The target is a bacterial helix-turn-helix transcriptional regulator, possibly just one domain of it. Its site spans helices and loops, mostly in the second half of the chain, and mixes aromatic and aliphatic side chains with charged ones.

Target sequence: MKSFGQVLRDARKKAGLTQRELAARLKREDGRPVDPPYLNAVEHDHRYPPDDYLIEQMAKIVGISPDVLYFHANRQPPDVKTEANQERVEAAYRAFRSALGVKLTGKRK

The starting design is a 66-residue minibinder: MSESEKQFAQLMEFAAIRFLQLREELAKYPPGSPEYRRILRDIRELMALAIEYLEEEEEEEEEEAQ

Folding the sequences together gives this model.
Amino acid sequence: MKSFGQVLRDARKKAGLTQRELAARLKREDGRPVDPPYLNAVEHDHRYPPDDYLIEQMAKIVGISPDVLYFHANRQPPDVKTEANQERVEAAYRAFRSALGVKLTGKRK
Amino acid sequence: MSESEKQFAQLMEFAAIRFLQLREELAKYPPGSPEYRRILRDIRELMALAIEYLEEEEEEEEEEAQ
């Protein structure tokens, strides 16, 4: 499975953007721009995946679903967290496991 | 619960809840509409991510058992 940095870099290149161009379009919460060296460090996995604010912008600019970035960051998006109650989670697991098939869940944990 | 087990559970919860949300959204649009096709693509992409992750967890468990 690709790392967060690999996924971001591949999506950026597919969008035809340099690191400098992508960094220039990204804003931190305080309004300051993202530095190209920081973006390079994230893409090479030398920095942790960024916060939700930057993930949402990155996804929009490079043209991929934010869920792809969140999944590779090992993080739940905010609109998933707000629906994660016991009954919702149980219904979701039943539906999702059925869609994935028995073979993928045959090993016990 | 180990950190690895917590991360696995958290990602599977994410995938499961998003799957239901996308199915609910899908039901709002007629088949063949641009929105319907986009949501189906998002569902397929989500499932592919989850399958890849599950396969890696199986491989990791096999290596630890040896």

Nothing here is measured in an experiment; the structures and the effects on binding are all computational predictions. Each trial makes one or two substitutions in the running best, which at first is the starting design.

Is the R18M, E45R variant a stronger binder? No, it is predicted to be far weaker. In the starting design, R18 on the binder's first helix forms salt bridges with target D67 and D79, while E45 on its second helix rests against target V68. The variant cannot be placed reliably, so its contacts are unknown. Methionine has no charge to pair with those aspartates, a plausible cost, though the charge reversal at binder position 45 may also matter.

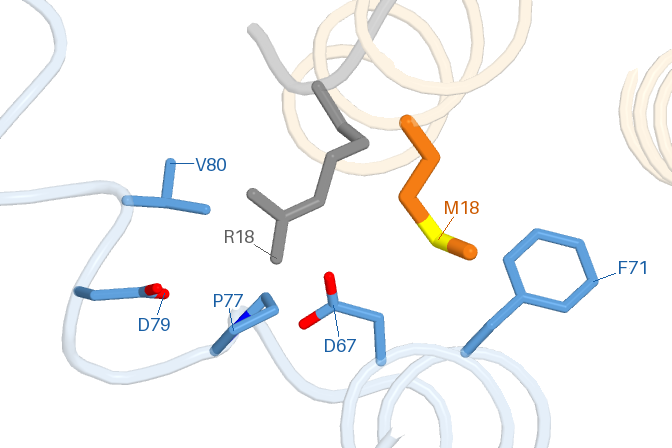
R18M is shown with target D67, D79 and V80, the old side chain in gray, the new one in orange and the target's residues in blue. Each close-up shows one of several predicted models, with close polar atoms joined by dashes; the discussion ignores those that don't recur across predictions.

Do F14W and E52N leave the target bound more firmly than the running best does? No, far less firmly in the prediction. Binder F14 nestles among target D67, Y70, F71, Q76 and P77. The larger tryptophan loses Y70, and nearby binder Q10 and E13 lose their hydrogen bonds to target Q76. On the second helix, N52 gives up the hydrogen bond that E52 makes to the backbone of target M1. Either substitution could be responsible.

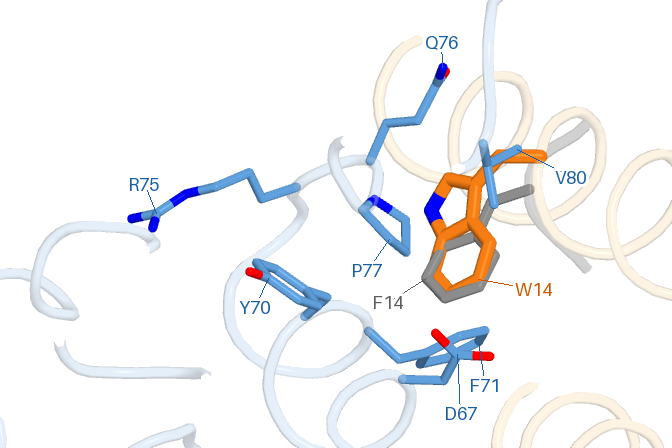
F14W is shown among target D67, Y70, F71, Q76 and P77.

Is the binder worse after F14W and R18V? Yes, it is expected to bind far worse, and no dependable model of the complex emerges. Valine cannot replace the salt bridges of binder R18, and tryptophan may fit poorly in the space F14 fills one helical turn away, but their effects cannot be separated.

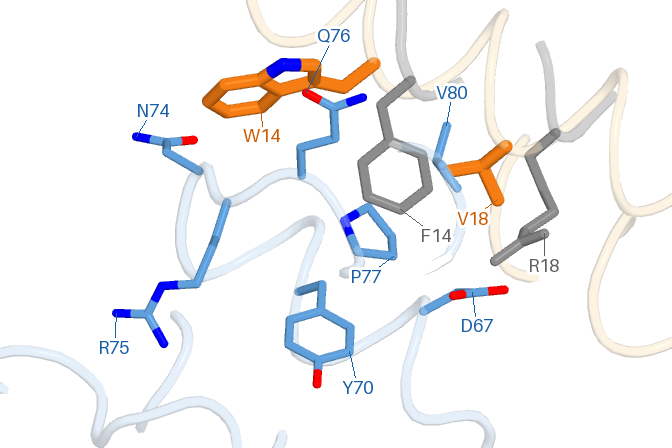
F14W and R18V are shown with target D67, Y70, Q76, P77 and V80.

Does E52I do anything to binding at all? Yes, it weakens predicted binding. Isoleucine still touches target M1, but its hydrocarbon side chain cannot hydrogen bond to that residue's backbone as glutamate does. Binder M12 also loses contact with target Y93. The likely lesson is that touching the start of the target chain is worth less without the polar bond.

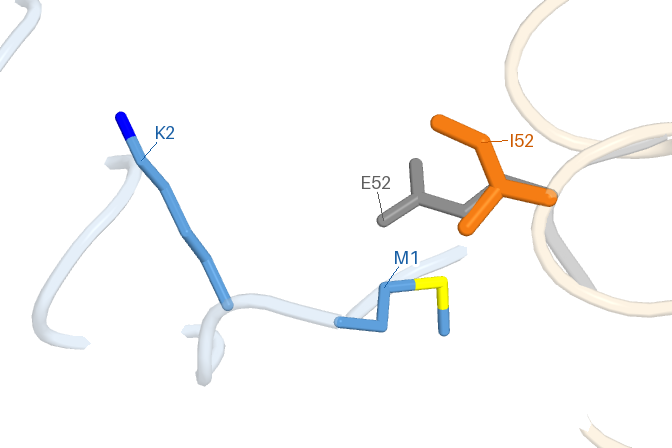
E52I is shown beside target M1 and K2.

Is the E52F, E57T variant a stronger binder? No, it is computed to be weaker. Phenylalanine also lies against target M1 without the hydrogen bond, and binder position 57 has no lasting contact before or after. Although binder Q10 gains a hydrogen bond to the backbone of target N74, the result fits a preference for glutamate at binder position 52.

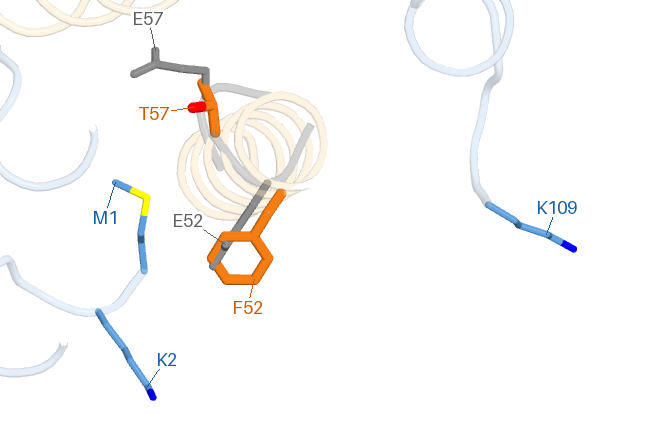
E52F and E57T are shown with target M1, K2 and K109.

Does L11Q leave the target held more firmly? No, about as firmly, according to the prediction. Binder L11, on the first helix, touches target F71 and N74. Glutamine keeps both and adds a hydrogen bond to the F71 backbone. That gain may be offset by the cost of taking an amide out of water. The starting design remains the running best.

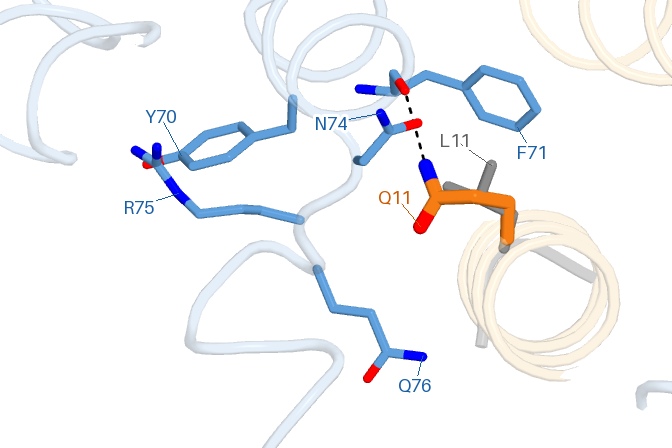
L11Q is shown with target Y70, F71 and N74.

Is the binder worse after F19V and E45I? No, it is predicted to bind better. On the first helix, F19 reaches target A95, F96 and A99, whereas the smaller valine meets only F96. On the second, I45 just grazes target V68, which E45 rests against. Elsewhere, binder I17 gains target E83 and binder L46 gains target D67, while some other contacts disappear. These shifts do not clearly explain the gain, and neither substitution is tested alone. Both are carried forward in the new running best.

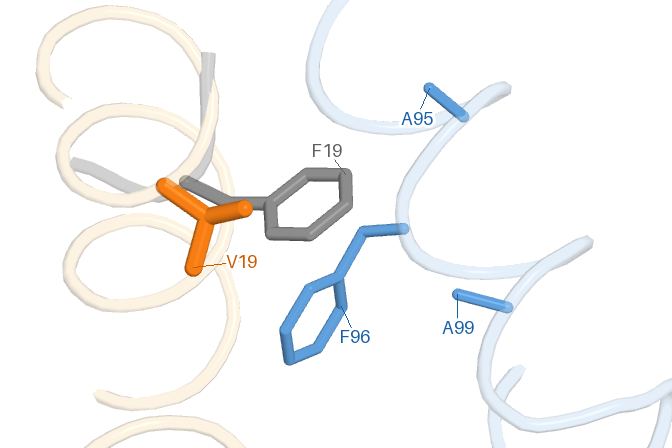
F19V is shown with target A95, F96 and A99.

Do Q21N and A50Y do anything to binding? Yes, they greatly weaken it in the model. Binder Q21 hydrogen bonds to target E83 and the backbone of D79; the shorter asparagine keeps E83 but trades D79 for target R88. Binder A50 touches target F96, and tyrosine reaches F71 and L100 as well. More contact need not mean a better fit: the ring may crowd this hydrophobic patch, or the lost backbone bond may matter.

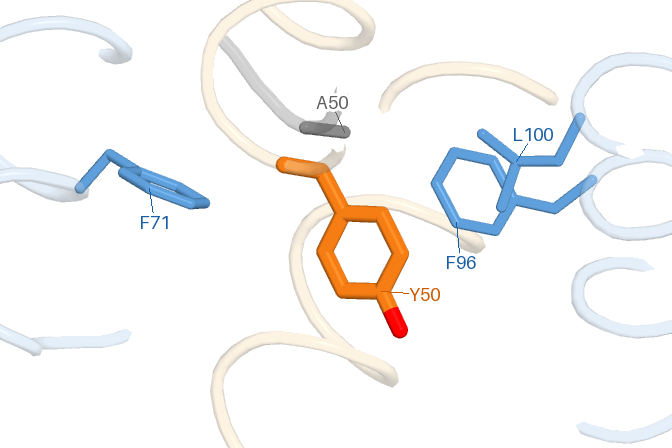
A50Y is shown with target F71, F96 and L100.

Is the A48D variant a stronger binder? No, it is expected to bind about as well. Neither alanine nor aspartate at this second-helix position makes a persistent contact with the target, which probably explains why the added charge is tolerated. The substitution is not kept.

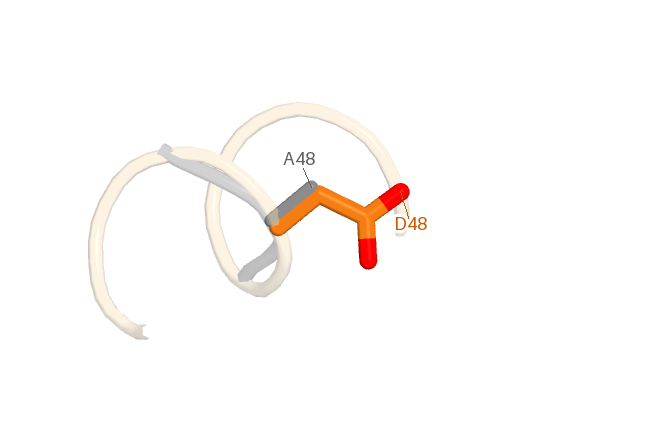
A48D is shown with no target residue near enough to draw.

Do R18M and L22R leave the target bound more firmly? No, the computed grip is far weaker. Binder M18 touches target D67 and P77 but loses the salt bridges to D67 and D79. One turn along, where binder L22 only brushes D67, the new arginine takes over both bridges. Meanwhile, binder Q10 and E13 lose their hydrogen bonds to target Q76. This suggests that the place the positive charge comes from matters, beyond the pairing itself.

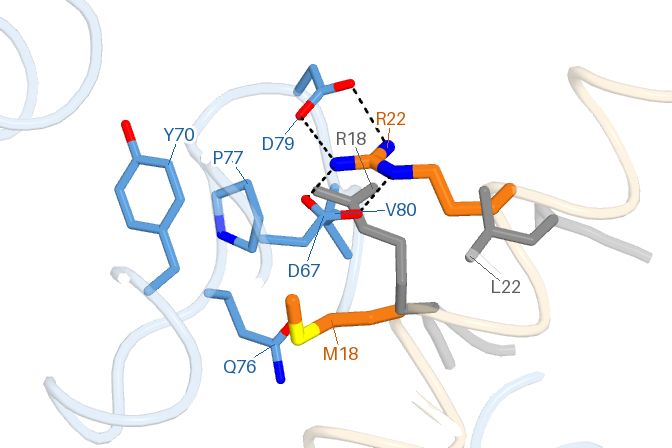
R18M and L22R are shown with target D67, P77 and D79.

Is the binder worse after A15L? No, predicted binding is about the same. Binder A15, on the first helix, touches target F96, and leucine extends to F71 too. However, binder R18 loses target V80, and binder Q21 loses its bond to the backbone of target D79. The gains and losses may cancel, and alanine stays.

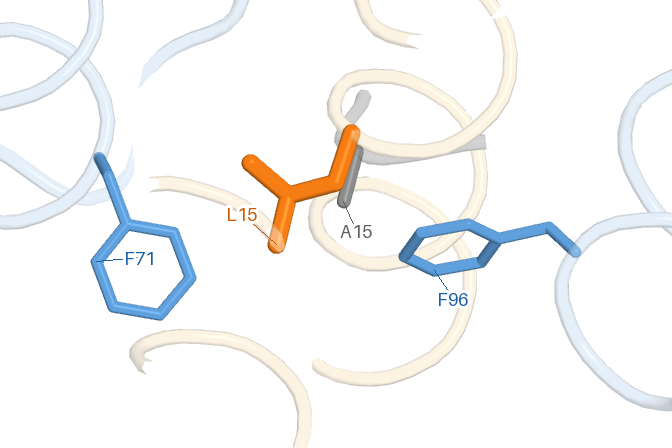
A15L is shown with target F71 and F96.

Do A16H and E61D change binding at all? Not really, the pair is neutral in the prediction. Binder A16 sits against target A92, Y93 and F96; histidine meets A91, A92, A95 and F96, and the binder shifts on the target. Binder E13 exchanges its hydrogen bond to target Q76 for one to T82, while position 61 makes no stable contact either way. The interface seems to make room for the ring by moving. Neither substitution is kept.

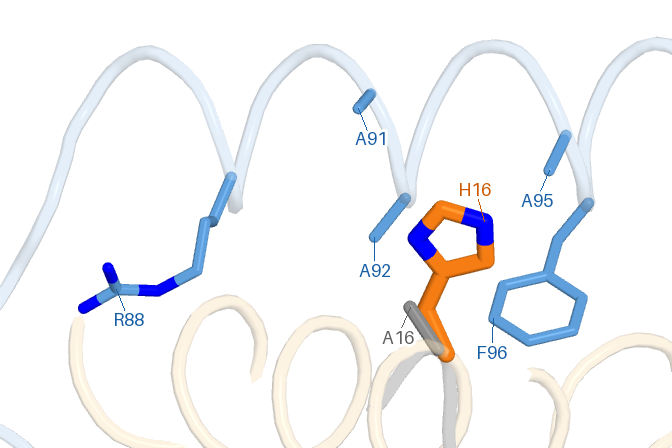
A16H is shown with target A91, A92, A95 and F96, the old binder laid onto the new pose.

Is the F14I, E61A variant a stronger binder? No, it is predicted to be much weaker, and its position on the target is uncertain. In the running best, F14 is surrounded by target D67, Y70, F71, R75, Q76, P77 and V80, while binder E61 has no regular partner. Replacing a broad, flat ring with a smaller branched side chain is the likelier cause, though this trial does not isolate it.

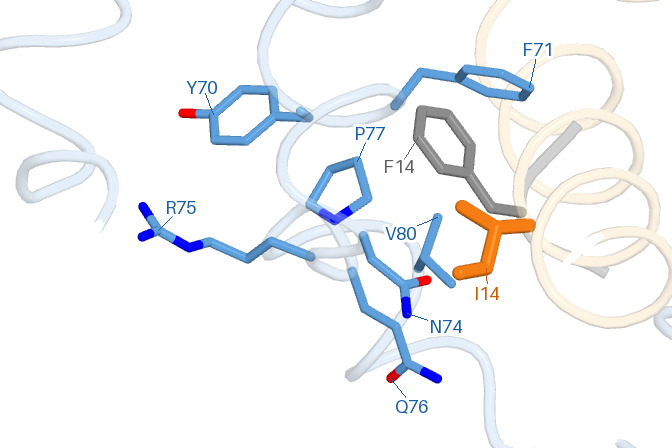
F14I is shown among target Y70, F71, Q76, P77 and V80.

Do L49H and E58D leave the target held more firmly? No, much less firmly in the model. On the second helix, L49 lies against target F71 and H72. Histidine keeps both, adds target V68 and hydrogen bonds to H72, yet binder E52 loses its hold on target M1 and binder L46 leaves target D67. Binder position 58 has no consistent contact in either form. A polar ring may suit this largely hydrophobic spot poorly and disturb its neighbors.

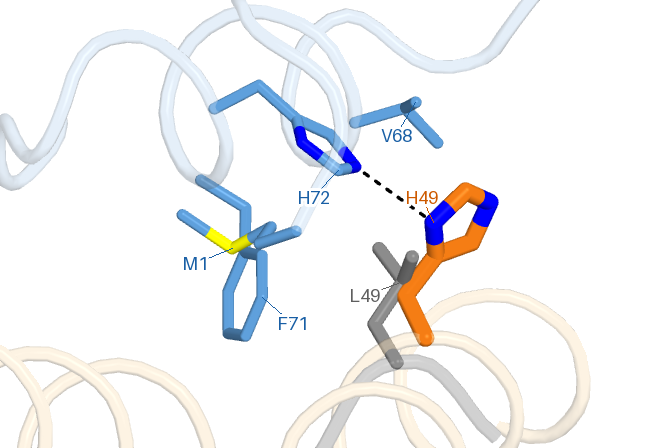
L49H is shown with target M1, V68, F71 and H72.

Is the binder worse after Q7R? No, it is computed to bind about the same. Early in the first helix, glutamine and arginine both lean on target N74. The new charge forms no salt bridge, which may be why little changes. Q7 stays.

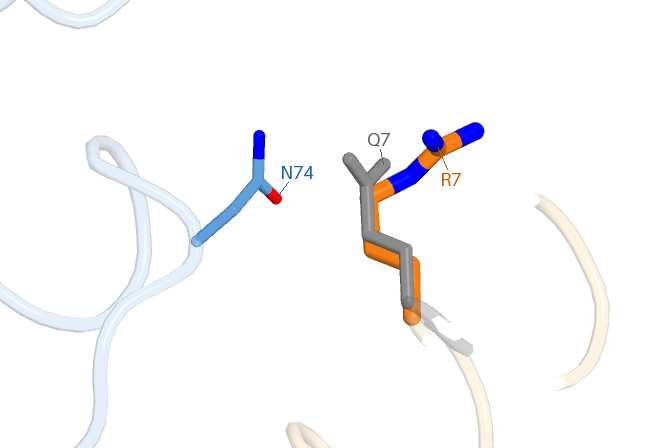
Q7R is shown beside target N74.

Do Q7M and L46K do anything to binding? Yes, they sharply weaken predicted binding, leaving no trustworthy arrangement to inspect. Beforehand, binder Q7 touches target N74 and binder L46 touches target D67. Lysine might look a natural partner for that aspartate, but a charge is costly to bury. Since position 7 tolerates arginine, suspicion falls on L46K, although the methionine is not cleared.

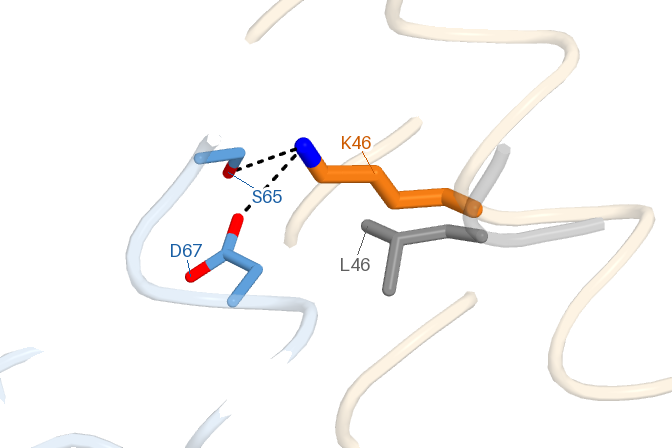
L46K is shown with target S65 and D67.

Is the Y53R variant a stronger binder? Yes, it is predicted to be stronger. On the second helix, Y53 touches target M1 and F71, and arginine keeps only F71. Binder L46 moves from target D67 to F71, and binder V19 loses target F96. Arginine can lie favorably against an aromatic ring, and leucine suits a ring better than a carboxylate, so improved packing around F71 is a possible reason. Y53R is carried forward.

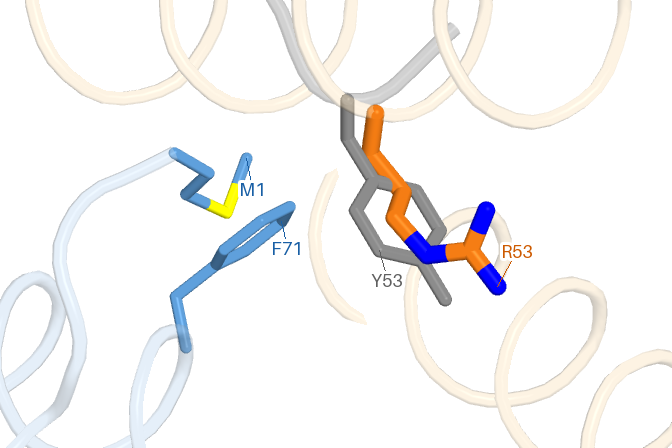
Y53R is shown with target M1 and F71.

The best design overall carries F19V, E45I and Y53R. Its interface is modelled with confidence, and it is predicted to bind far better than the starting design.

Final sequence: MSESEKQFAQLMEFAAIRVLQLREELAKYPPGSPEYRRILRDIRILMALAIERLEEEEEEEEEEAQ

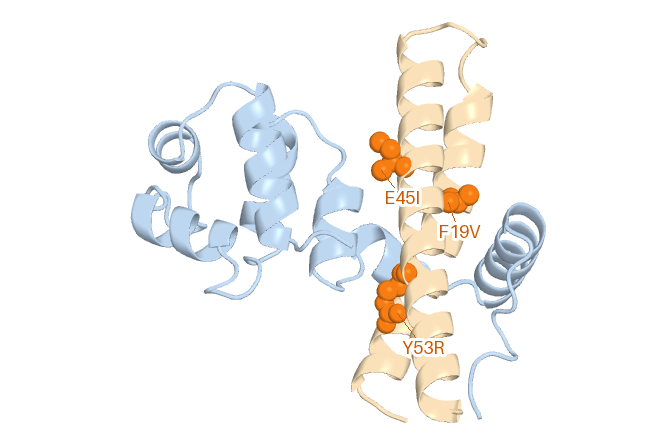
The whole final complex is shown with the target in pale blue, the binder in pale orange and the side chains that differ from the start as orange spheres.

What, then, does this target want from a binder? On the first helix, the predictions favor phenylalanine at position 14, among target Y70, F71, Q76 and P77, and arginine at 18, paired with target D67 and D79. Every variant that changes either fares far worse, though always with a second substitution present. Around them, binder Q10 and E13 hydrogen bond to target Q76, binder Q21 bonds to target D79 and E83, and binder E24 pairs with target R88.

On the second helix, the predictions favor leucines at 46 and 49 and arginine at 53 around target F71, a small residue at 50 against target F96, and glutamate at 52 for the backbone of target M1. Binder V19 and I45 are favored as a pair, and positions 7, 11, 15, 16 and 48 each tolerate a substitution without predicted gain. The predictions argue against resizing the binder's ring at 14, removing or relocating its charge at 18, and making 52 hydrophobic. More tentatively, since the evidence comes from single paired trials, they discourage a shorter side chain at 21, lysine at 46, histidine at 49 and a bulky ring at 50.